# Reading a minibinder's interface with an inhibitor I9 domain

Target, an inhibitor I9 domain-containing protein from Agaricaceae: MLNRYIVVFKETASEGQIEQYIDRLIAEGGKIHANYDALFKGFSAFVPDSLVQLFAQDDLIDYIEADGVVTIQS

Starting binder, a helical minibinder of 80 residues: SMSLRDAVDRFVELMLEFLEALVVEGDFDKAERLIDELEEYLPIIRRLSPRFYRKFDRIFNDALRLERRVFRRLFRRRRQ

The two are predicted to dock like this:
């Protein structure tokens, strides 16, 4: 099962290291939704559950947030 | 309803439009409207993720500083 996450890298992560993460994600069956690199080191993606734990423990990752929902009443 | 991803995507889009208006187009009225819209998204992001709120609040304040610097260079120098 793929779930949606936003992955944020530490400021010390290089562009090449982030690209290697994206390549690994795709190779493991994930899919990038959006790359935010114009503003900060992060992307949103569908991430296999097996990779989420590995990403969460990785020294280059600052944090990972599951995609949440807020109901907005008009 | 709005997801965290939707809010982040929209904030990033608006910020890039702001930078284009301010730096590339020189459309300061548009830049001001975009700053106002960005500020409205910050409370939404805060409810969804305090971590992203802190990140985007910093980015927003950097954008304000940039806008003031650009405005001062183009306009205040002429009031001598």
């Amino acid at each position: 099962m793929l779930n949606r996450y936003i992955v944020v890298f530490k400021e010390t992560a290089s562009e090449g290291q982030i690209e290697q993460y994206i390549d690994r994600l795709i190779a493991e069956g994930g899919k990038i939704h959006a790359n935010y690199d114009a503003l900060f080191k992060g992307f949103s993606a569908f991430v296999p559950d097996s990779l989420v734990q590995l990403f969460a423990q990785d020294d280059l990752i600052d944090y990972i947030e599951a995609d949440g929902v807020v109901t907005i009443q008009s | 309803s709005m997801s965290l991803r939707d809010a982040v995507d929209r904030f990033v889009e608006l910020m890039l439009e702001f930078l284009e208006a301010l730096v590339v187009e020189g459309d300061f009225d548009k830049a001001e409207r975009l700053i106002d819209e960005l500020e409205e998204y910050l409370p939404i992001i805060r409810r969804l993720s305090p971590r992203f709120y802190r990140k985007f609040d910093r980015i927003f304040n950097d954008a304000l500083r940039l806008e003031r610097r650009v405005f001062r260079r183009l306009f205040r120098r002429r009031r001598q």

The site spans target strands carrying Arg4, Ile6, His33, Tyr63 and Glu65, and loops carrying Tyr36, Leu39, Phe40 and Asp67 to Val70. Every structure and binding effect here comes from computation, with nothing measured. Replacements always refer to the binder, and each variant is built on the running best.

## The N-terminus and helix 1

What is the predicted binding consequence of p.Met2Ile with p.Arg5Val?

Result: Decline. Binder Met2 makes a backbone hydrogen bond with target Val70, while Arg5 forms a salt bridge with target Asp67 but sits near the like-charged Arg4. The variant has no reliable pose, so its contacts are unknown and neither replacement can be singled out.

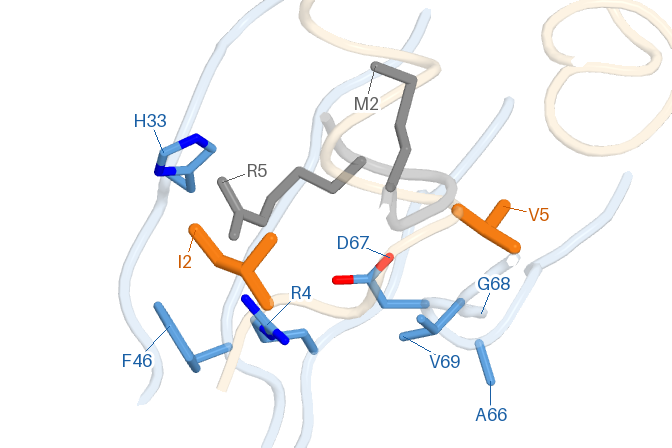
p.Arg5Val and p.Met2Ile overlaid on the earlier pose near target Arg4, His33 and Asp67, with old side chains gray, new ones orange and target residues blue. Here and below, any dashes link polar atoms that lie close in one sampled model; the text follows the consensus of the predictions, so the two can differ.

How does binding shift, if at all, with p.Asp9Ser, p.Arg47Gly and p.Phe56Arg?

Result: It is predicted to shift downward. Binder Asp9 hydrogen-bonds to target His33 and Tyr36, Arg47 grazes target Val70, and Phe56 rests on target Phe40. Serine may be too short for those bonds, though no dependable pose confirms this.

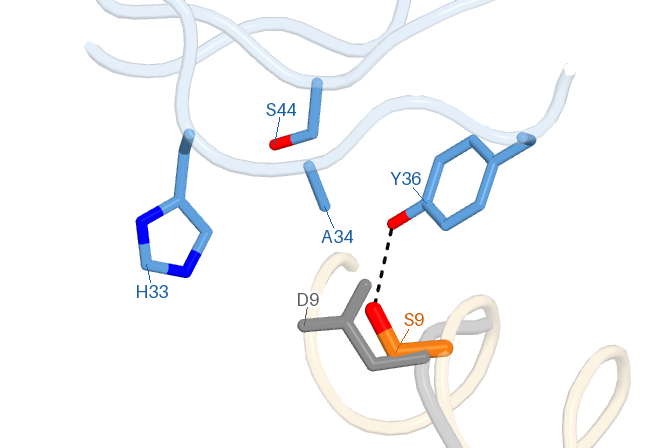
p.Asp9Ser beside target His33 and Tyr36.

If we make p.Leu4Glu, p.Val8Lys and p.Phe56Arg, do we lose affinity?

Result: Yes, predicted affinity falls. Binder Leu4 and Val8 cover target Ile6, and Phe56 meets target Phe40. The new pose is uncertain, but burying charges against these hydrophobic residues is probably costly.

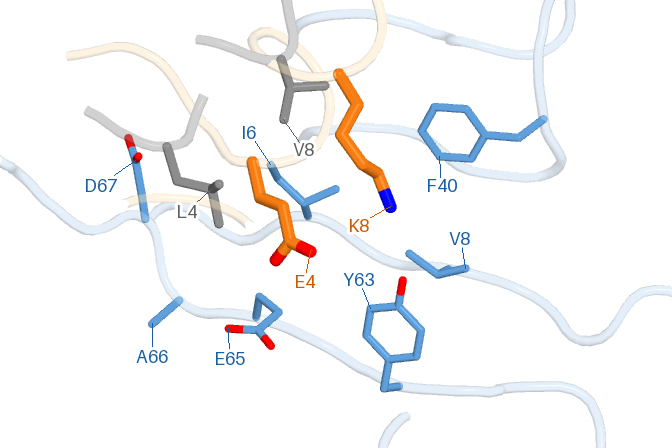
p.Leu4Glu and p.Val8Lys overlaid on the earlier pose near target Ile6 and Glu65.

## The start of helix 3

Do p.Phe52Met and p.Tyr53Gly improve or worsen binding?

Result: They improve it in the model, and both are carried forward. Binder Met52 keeps phenylalanine's contacts with target Ile6, Phe40, Tyr63 and Glu65, though not Val8 in this pose. Binder Ser49 now packs against target Glu65, and Arg51 gains a salt bridge to it. Flexible methionine may let these neighbors settle, but Gly53 could also contribute, although position 53 makes no lasting target contact.

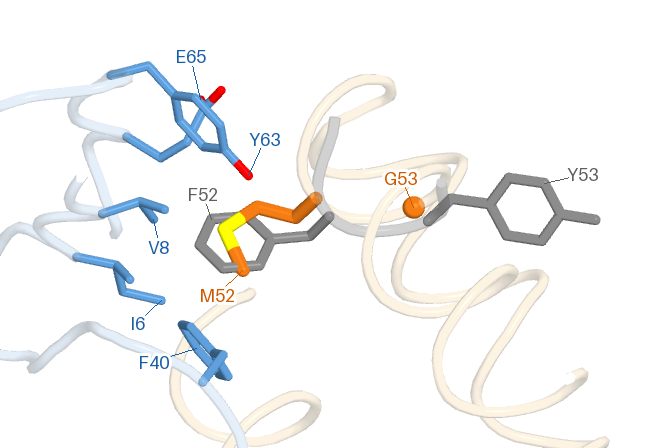
p.Phe52Met and p.Tyr53Gly with target Ile6, Phe40, Tyr63 and Glu65.

Is the variant with p.Arg51Tyr and p.Lys55Gln worse at binding than the running best?

Result: Yes, it is predicted to be worse. Binder Arg51 lies against target Tyr63 and pairs with Glu65, while Lys55 leans on target Phe40. No trustworthy pose emerges, but uncharged tyrosine cannot supply the salt bridge.

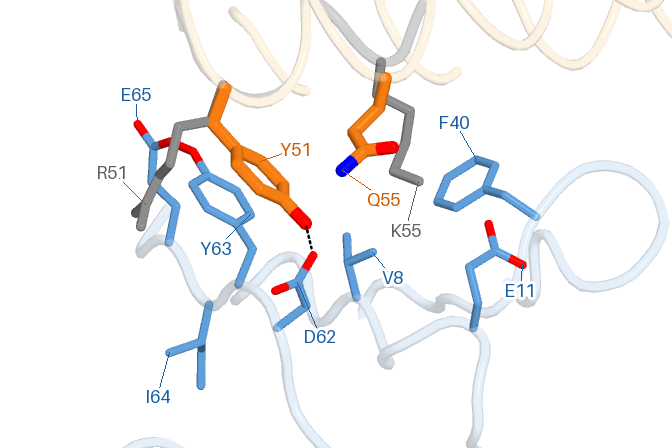
p.Arg51Tyr and p.Lys55Gln near target Phe40, Tyr63 and Glu65.

What consequence do p.Phe11Leu, p.Met52Ile and p.Ile59Val have for binding?

Result: Computed binding becomes weaker. Binder Phe11 has no regular target contact, and Ile59 only brushes target Leu39 and Phe40. Branched isoleucine may fit Met52's hydrophobic patch poorly, though the unresolved pose leaves this open.

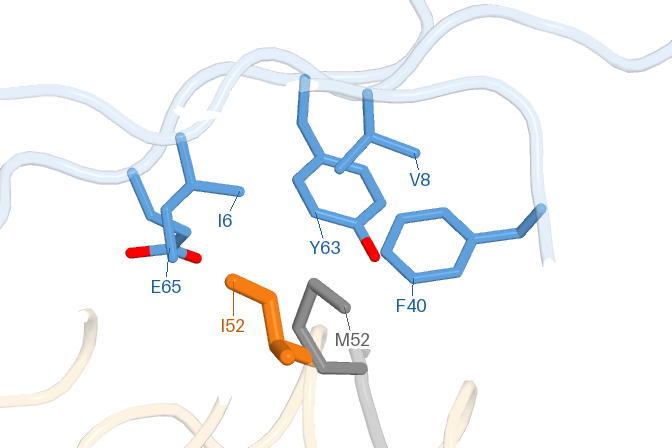
p.Met52Ile among target Ile6, Val8, Phe40 and Tyr63.

## Around target Tyr36, Glu65 and Asp67

In brief, what is the binding consequence of p.Asp9Gln, p.Arg51Trp and p.Lys55Gln?

Result: A large predicted decline. Binder position 51 again loses the charge that pairs with target Glu65, while Asp9's bonds to target His33 and Tyr36 and Lys55's contact with target Phe40 are put at risk. Without a firm pose, their shares are unknown.

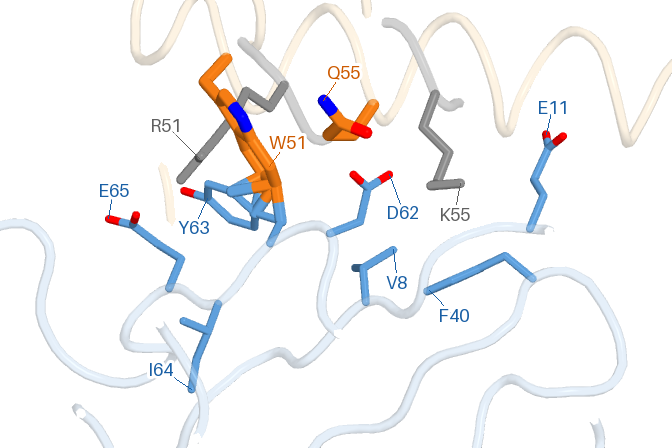
p.Arg51Trp and p.Lys55Gln near target Phe40, Tyr63 and Glu65.

Which way, if any, does binding shift with p.Ser3Tyr, p.Val12Trp and p.Ser49Asn?

Result: Sharply downward in the prediction. Binder Ser3 lies by target Asp67, Val12 fits against target Tyr36 and Leu39, and Ser49 hydrogen-bonds to target Glu65. Every replacement adds bulk, so crowding is plausible, although the variant cannot be placed reliably.

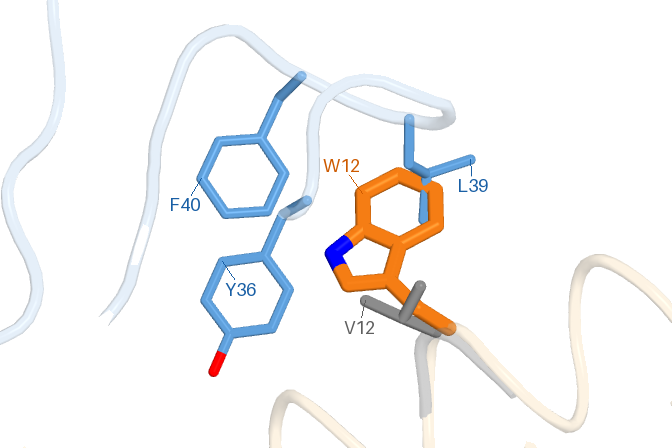
p.Val12Trp overlaid on the earlier pose near target Tyr36, Leu39 and Phe40.

Do we lose affinity by making p.Leu4Lys and p.Arg5Lys?

Result: Yes, modelled affinity falls. The pose is unclear, but lysine at binder position 4 would put charge where leucine covers target Ile6. Lys5 keeps a positive charge that could attract target Asp67 yet still repel Arg4.

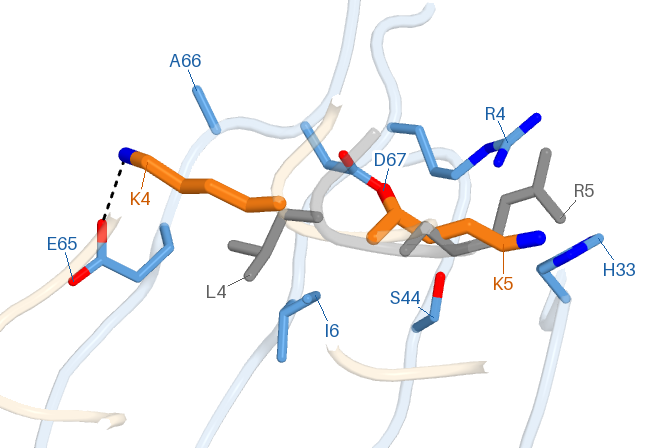
p.Arg5Lys and p.Leu4Lys near target Arg4, Ile6 and Asp67.

Does combining p.Arg5Val, p.Ile59Val and p.Glu67Lys improve or worsen binding?

Result: It greatly improves predicted binding, and all three are carried forward. Binder Val5 gives up arginine's salt bridge to target Asp67 and hydrogen bond to His33. It keeps the backbone bond to Asp67 and packs against target Arg4, Ile6, His33, Ser44 and Asp67. Binder Asp6 gains a salt bridge with target Arg4, perhaps because the competing positive charge is gone.

Binder Val59 settles on target Leu39, Arg47 on target Val70 and Leu48 on target Gly68, while binder position 67 still has no persistent target contact. No replacement earns sole credit, and both valines appeared earlier in variants that fared worse.

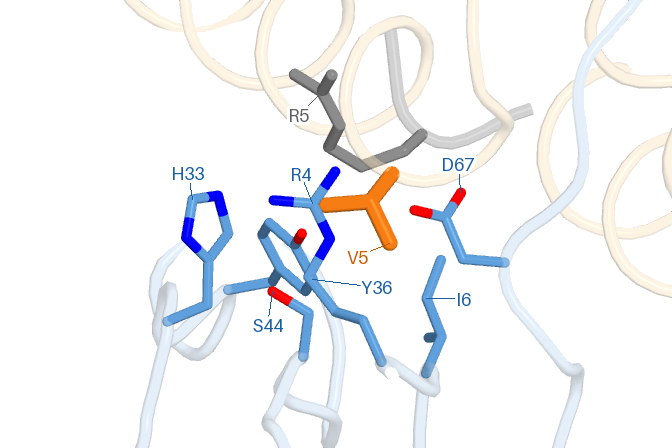
p.Arg5Val among target Arg4, Ile6, His33, Ser44 and Asp67.

## The target's C-terminal loop and the binder's helix 3

Do p.Leu48Gln and p.Phe60Leu make a worse binder than the running best?

Result: Yes, far worse by computation. Binder Leu48, in helix 2, covers target Gly68, Val69 and Val70, a surface likely ill suited to polar glutamine. Phe60 makes no sustained target contact but might support the fold. No credible pose distinguishes these explanations.

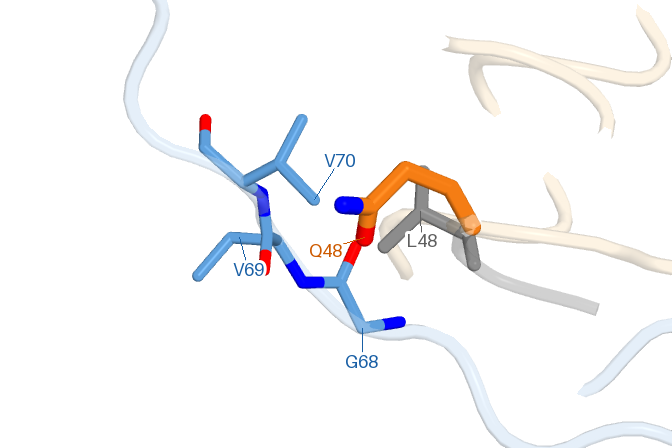
p.Leu48Gln overlaid on the earlier pose near target Gly68, Val69 and Val70.

What do p.Ala63Gly and p.Arg78Pro do to binding?

Result: Predicted binding is essentially unchanged. Neither binder position holds a target contact before or after, which probably explains the tolerance. The pair is not kept.

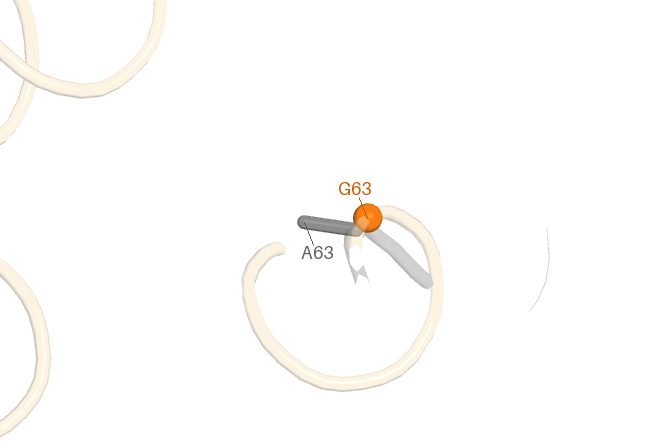
p.Ala63Gly, with no target residue close enough to draw.

Put briefly, what follows for binding from p.Met2Ile, p.Phe56Leu and p.Ala63Gly?

Result: A steep predicted decline, with no settled pose. Gly63 was just tolerated, so suspicion falls on binder Ile2, whose branching might disturb the backbone bond to target Val70, and Leu56, which offers target Phe40 no aromatic ring.

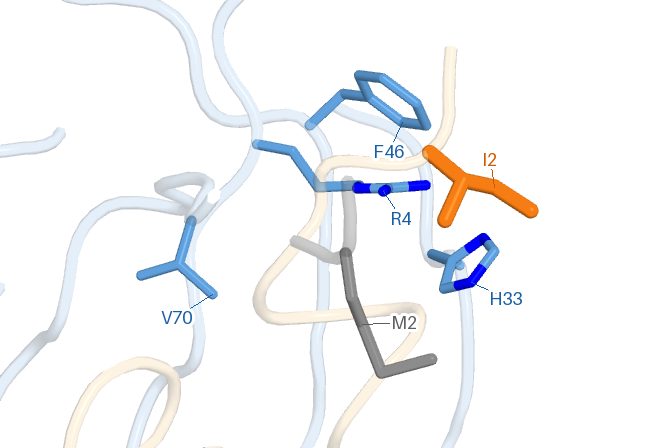
p.Met2Ile overlaid on the earlier pose near target Arg4, His33 and Val70.

How does binding respond, if at all, to p.Glu20Arg and p.Leu48Gln?

Result: It is expected to shift far downward, and the pose is again undetermined. Binder Glu20 has no stable target contact. Since Gln48 has now fared badly with different partners, lost hydrophobic cover of target Val69 and Val70 is the likelier cause.

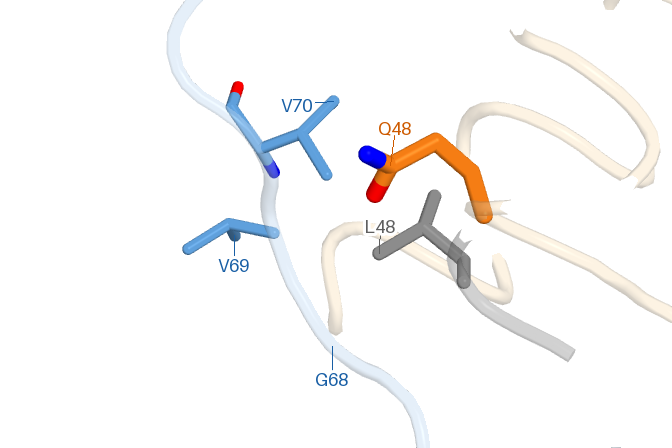
p.Leu48Gln overlaid on the earlier pose beside target Gly68 to Val70.

## Around target Ile6 and Phe40

If we make p.Leu4Arg, p.Val5Leu and p.Met52Gly, does affinity suffer?

Result: Yes, predicted affinity falls steeply. All three original binder residues touch target Ile6. Arginine adds charge, leucine may crowd valine's niche, and glycine removes a side chain, but no convincing pose shows which matters most.

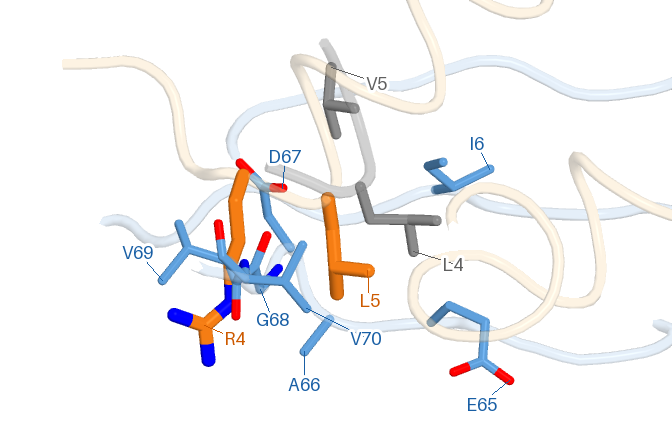
p.Leu4Arg and p.Val5Leu overlaid on the earlier pose near target Ile6, Glu65 and Asp67.

Is binding improved or worsened by p.Val5Ser, p.Met52Arg and p.Val70Ala?

Result: Greatly worsened in the model. Binder Ser5 hydrogen-bonds to target Arg4 and Asp67 but loses packing against His33 and Ser44. Binder Arg52 hydrogen-bonds to target Tyr63 and still touches Phe40, but leaves Ile6, Val8 and Glu65. Binder Arg51 loses its salt bridge and Lys55 its packing, while binder position 70 stays out of contact. The new hydrogen bonds apparently cannot repay these losses.

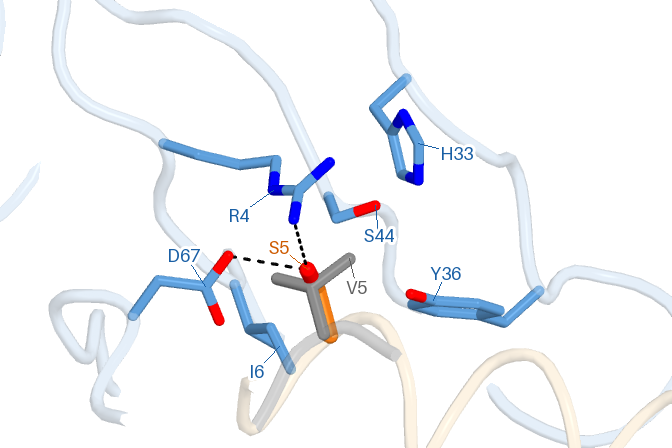
p.Val5Ser near target Arg4, Ile6, His33 and Asp67.

Is the variant with p.Met15Phe, p.Leu48Met and p.Phe56Arg worse at binding than the running best?

Result: Yes, it is predicted to be much worse. Binder Phe15 still meets target Leu39, and Arg56 still meets target Phe40, which binder Val8 now also touches. Binder Met48 keeps target Val70 but loses Gly68 and Val69, and Arg47 slips off that loop. Thinner loop coverage may contribute, as may the charge beside Phe40.

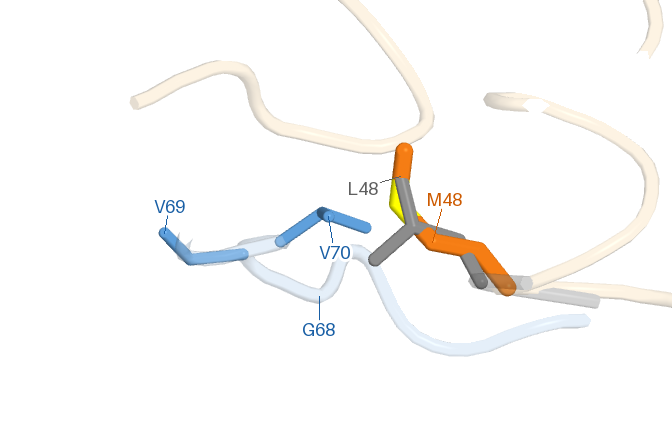
p.Leu48Met beside target Gly68, Val69 and Val70.

What consequence do p.Asp9Phe, p.Lys55Val and p.Phe56Ile have for binding?

Result: Modelled binding becomes much weaker. Phenylalanine cannot make binder Asp9's hydrogen bonds to target His33 and Tyr36, and the shorter, branched residues at 55 and 56 may not reach target Phe40. The pose is too uncertain to check.

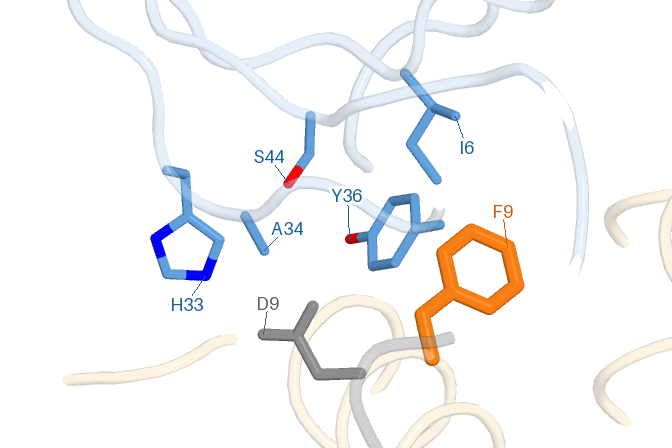
p.Asp9Phe overlaid on the earlier pose near target His33 and Tyr36.

## What this target wants

The overall best carries p.Arg5Val, p.Phe52Met, p.Tyr53Gly, p.Ile59Val and p.Glu67Lys. Its interface is confidently modelled, and its predicted binding is far better than the start's.

Final binder: SMSLVDAVDRFVELMLEFLEALVVEGDFDKAERLIDELEEYLPIIRRLSPRMGRKFDRVFNDALRLKRRVFRRLFRRRRQ

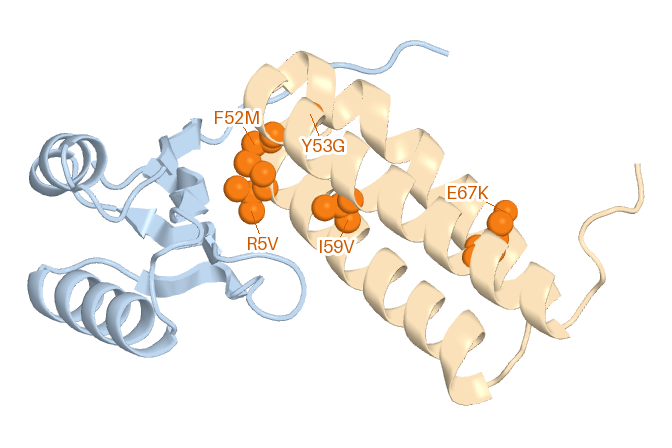
The final complex, with the target pale blue, the binder pale orange and side chains that differ from the start as orange spheres.

Because replacements came in groups, the preferences at single positions are inferences. The predictions favor hydrophobic cover of target Ile6 by binder Leu4, Val8, compact Val5 and flexible Met52. They also favor binder Leu48 on the target's Gly68 to Val70 loop, Phe56 and Lys55 against target Phe40, and Val12, Met15 and Val59 around target Leu39.

Around this core, the favored polar pairings are binder Asp6 with target Arg4, Asp9 with target His33 and Tyr36, and Ser49 and Arg51 with target Glu65. Backbone hydrogen bonds hold the binder's N-terminus to target Asp67, Gly68 and Val70.

The predictions favor avoiding charged or polar side chains at binder positions 4, 5, 8, 48, 52 and 56, extra bulk at 12, and loss of Asp9 or Arg51, even where a replacement offers new hydrogen bonds.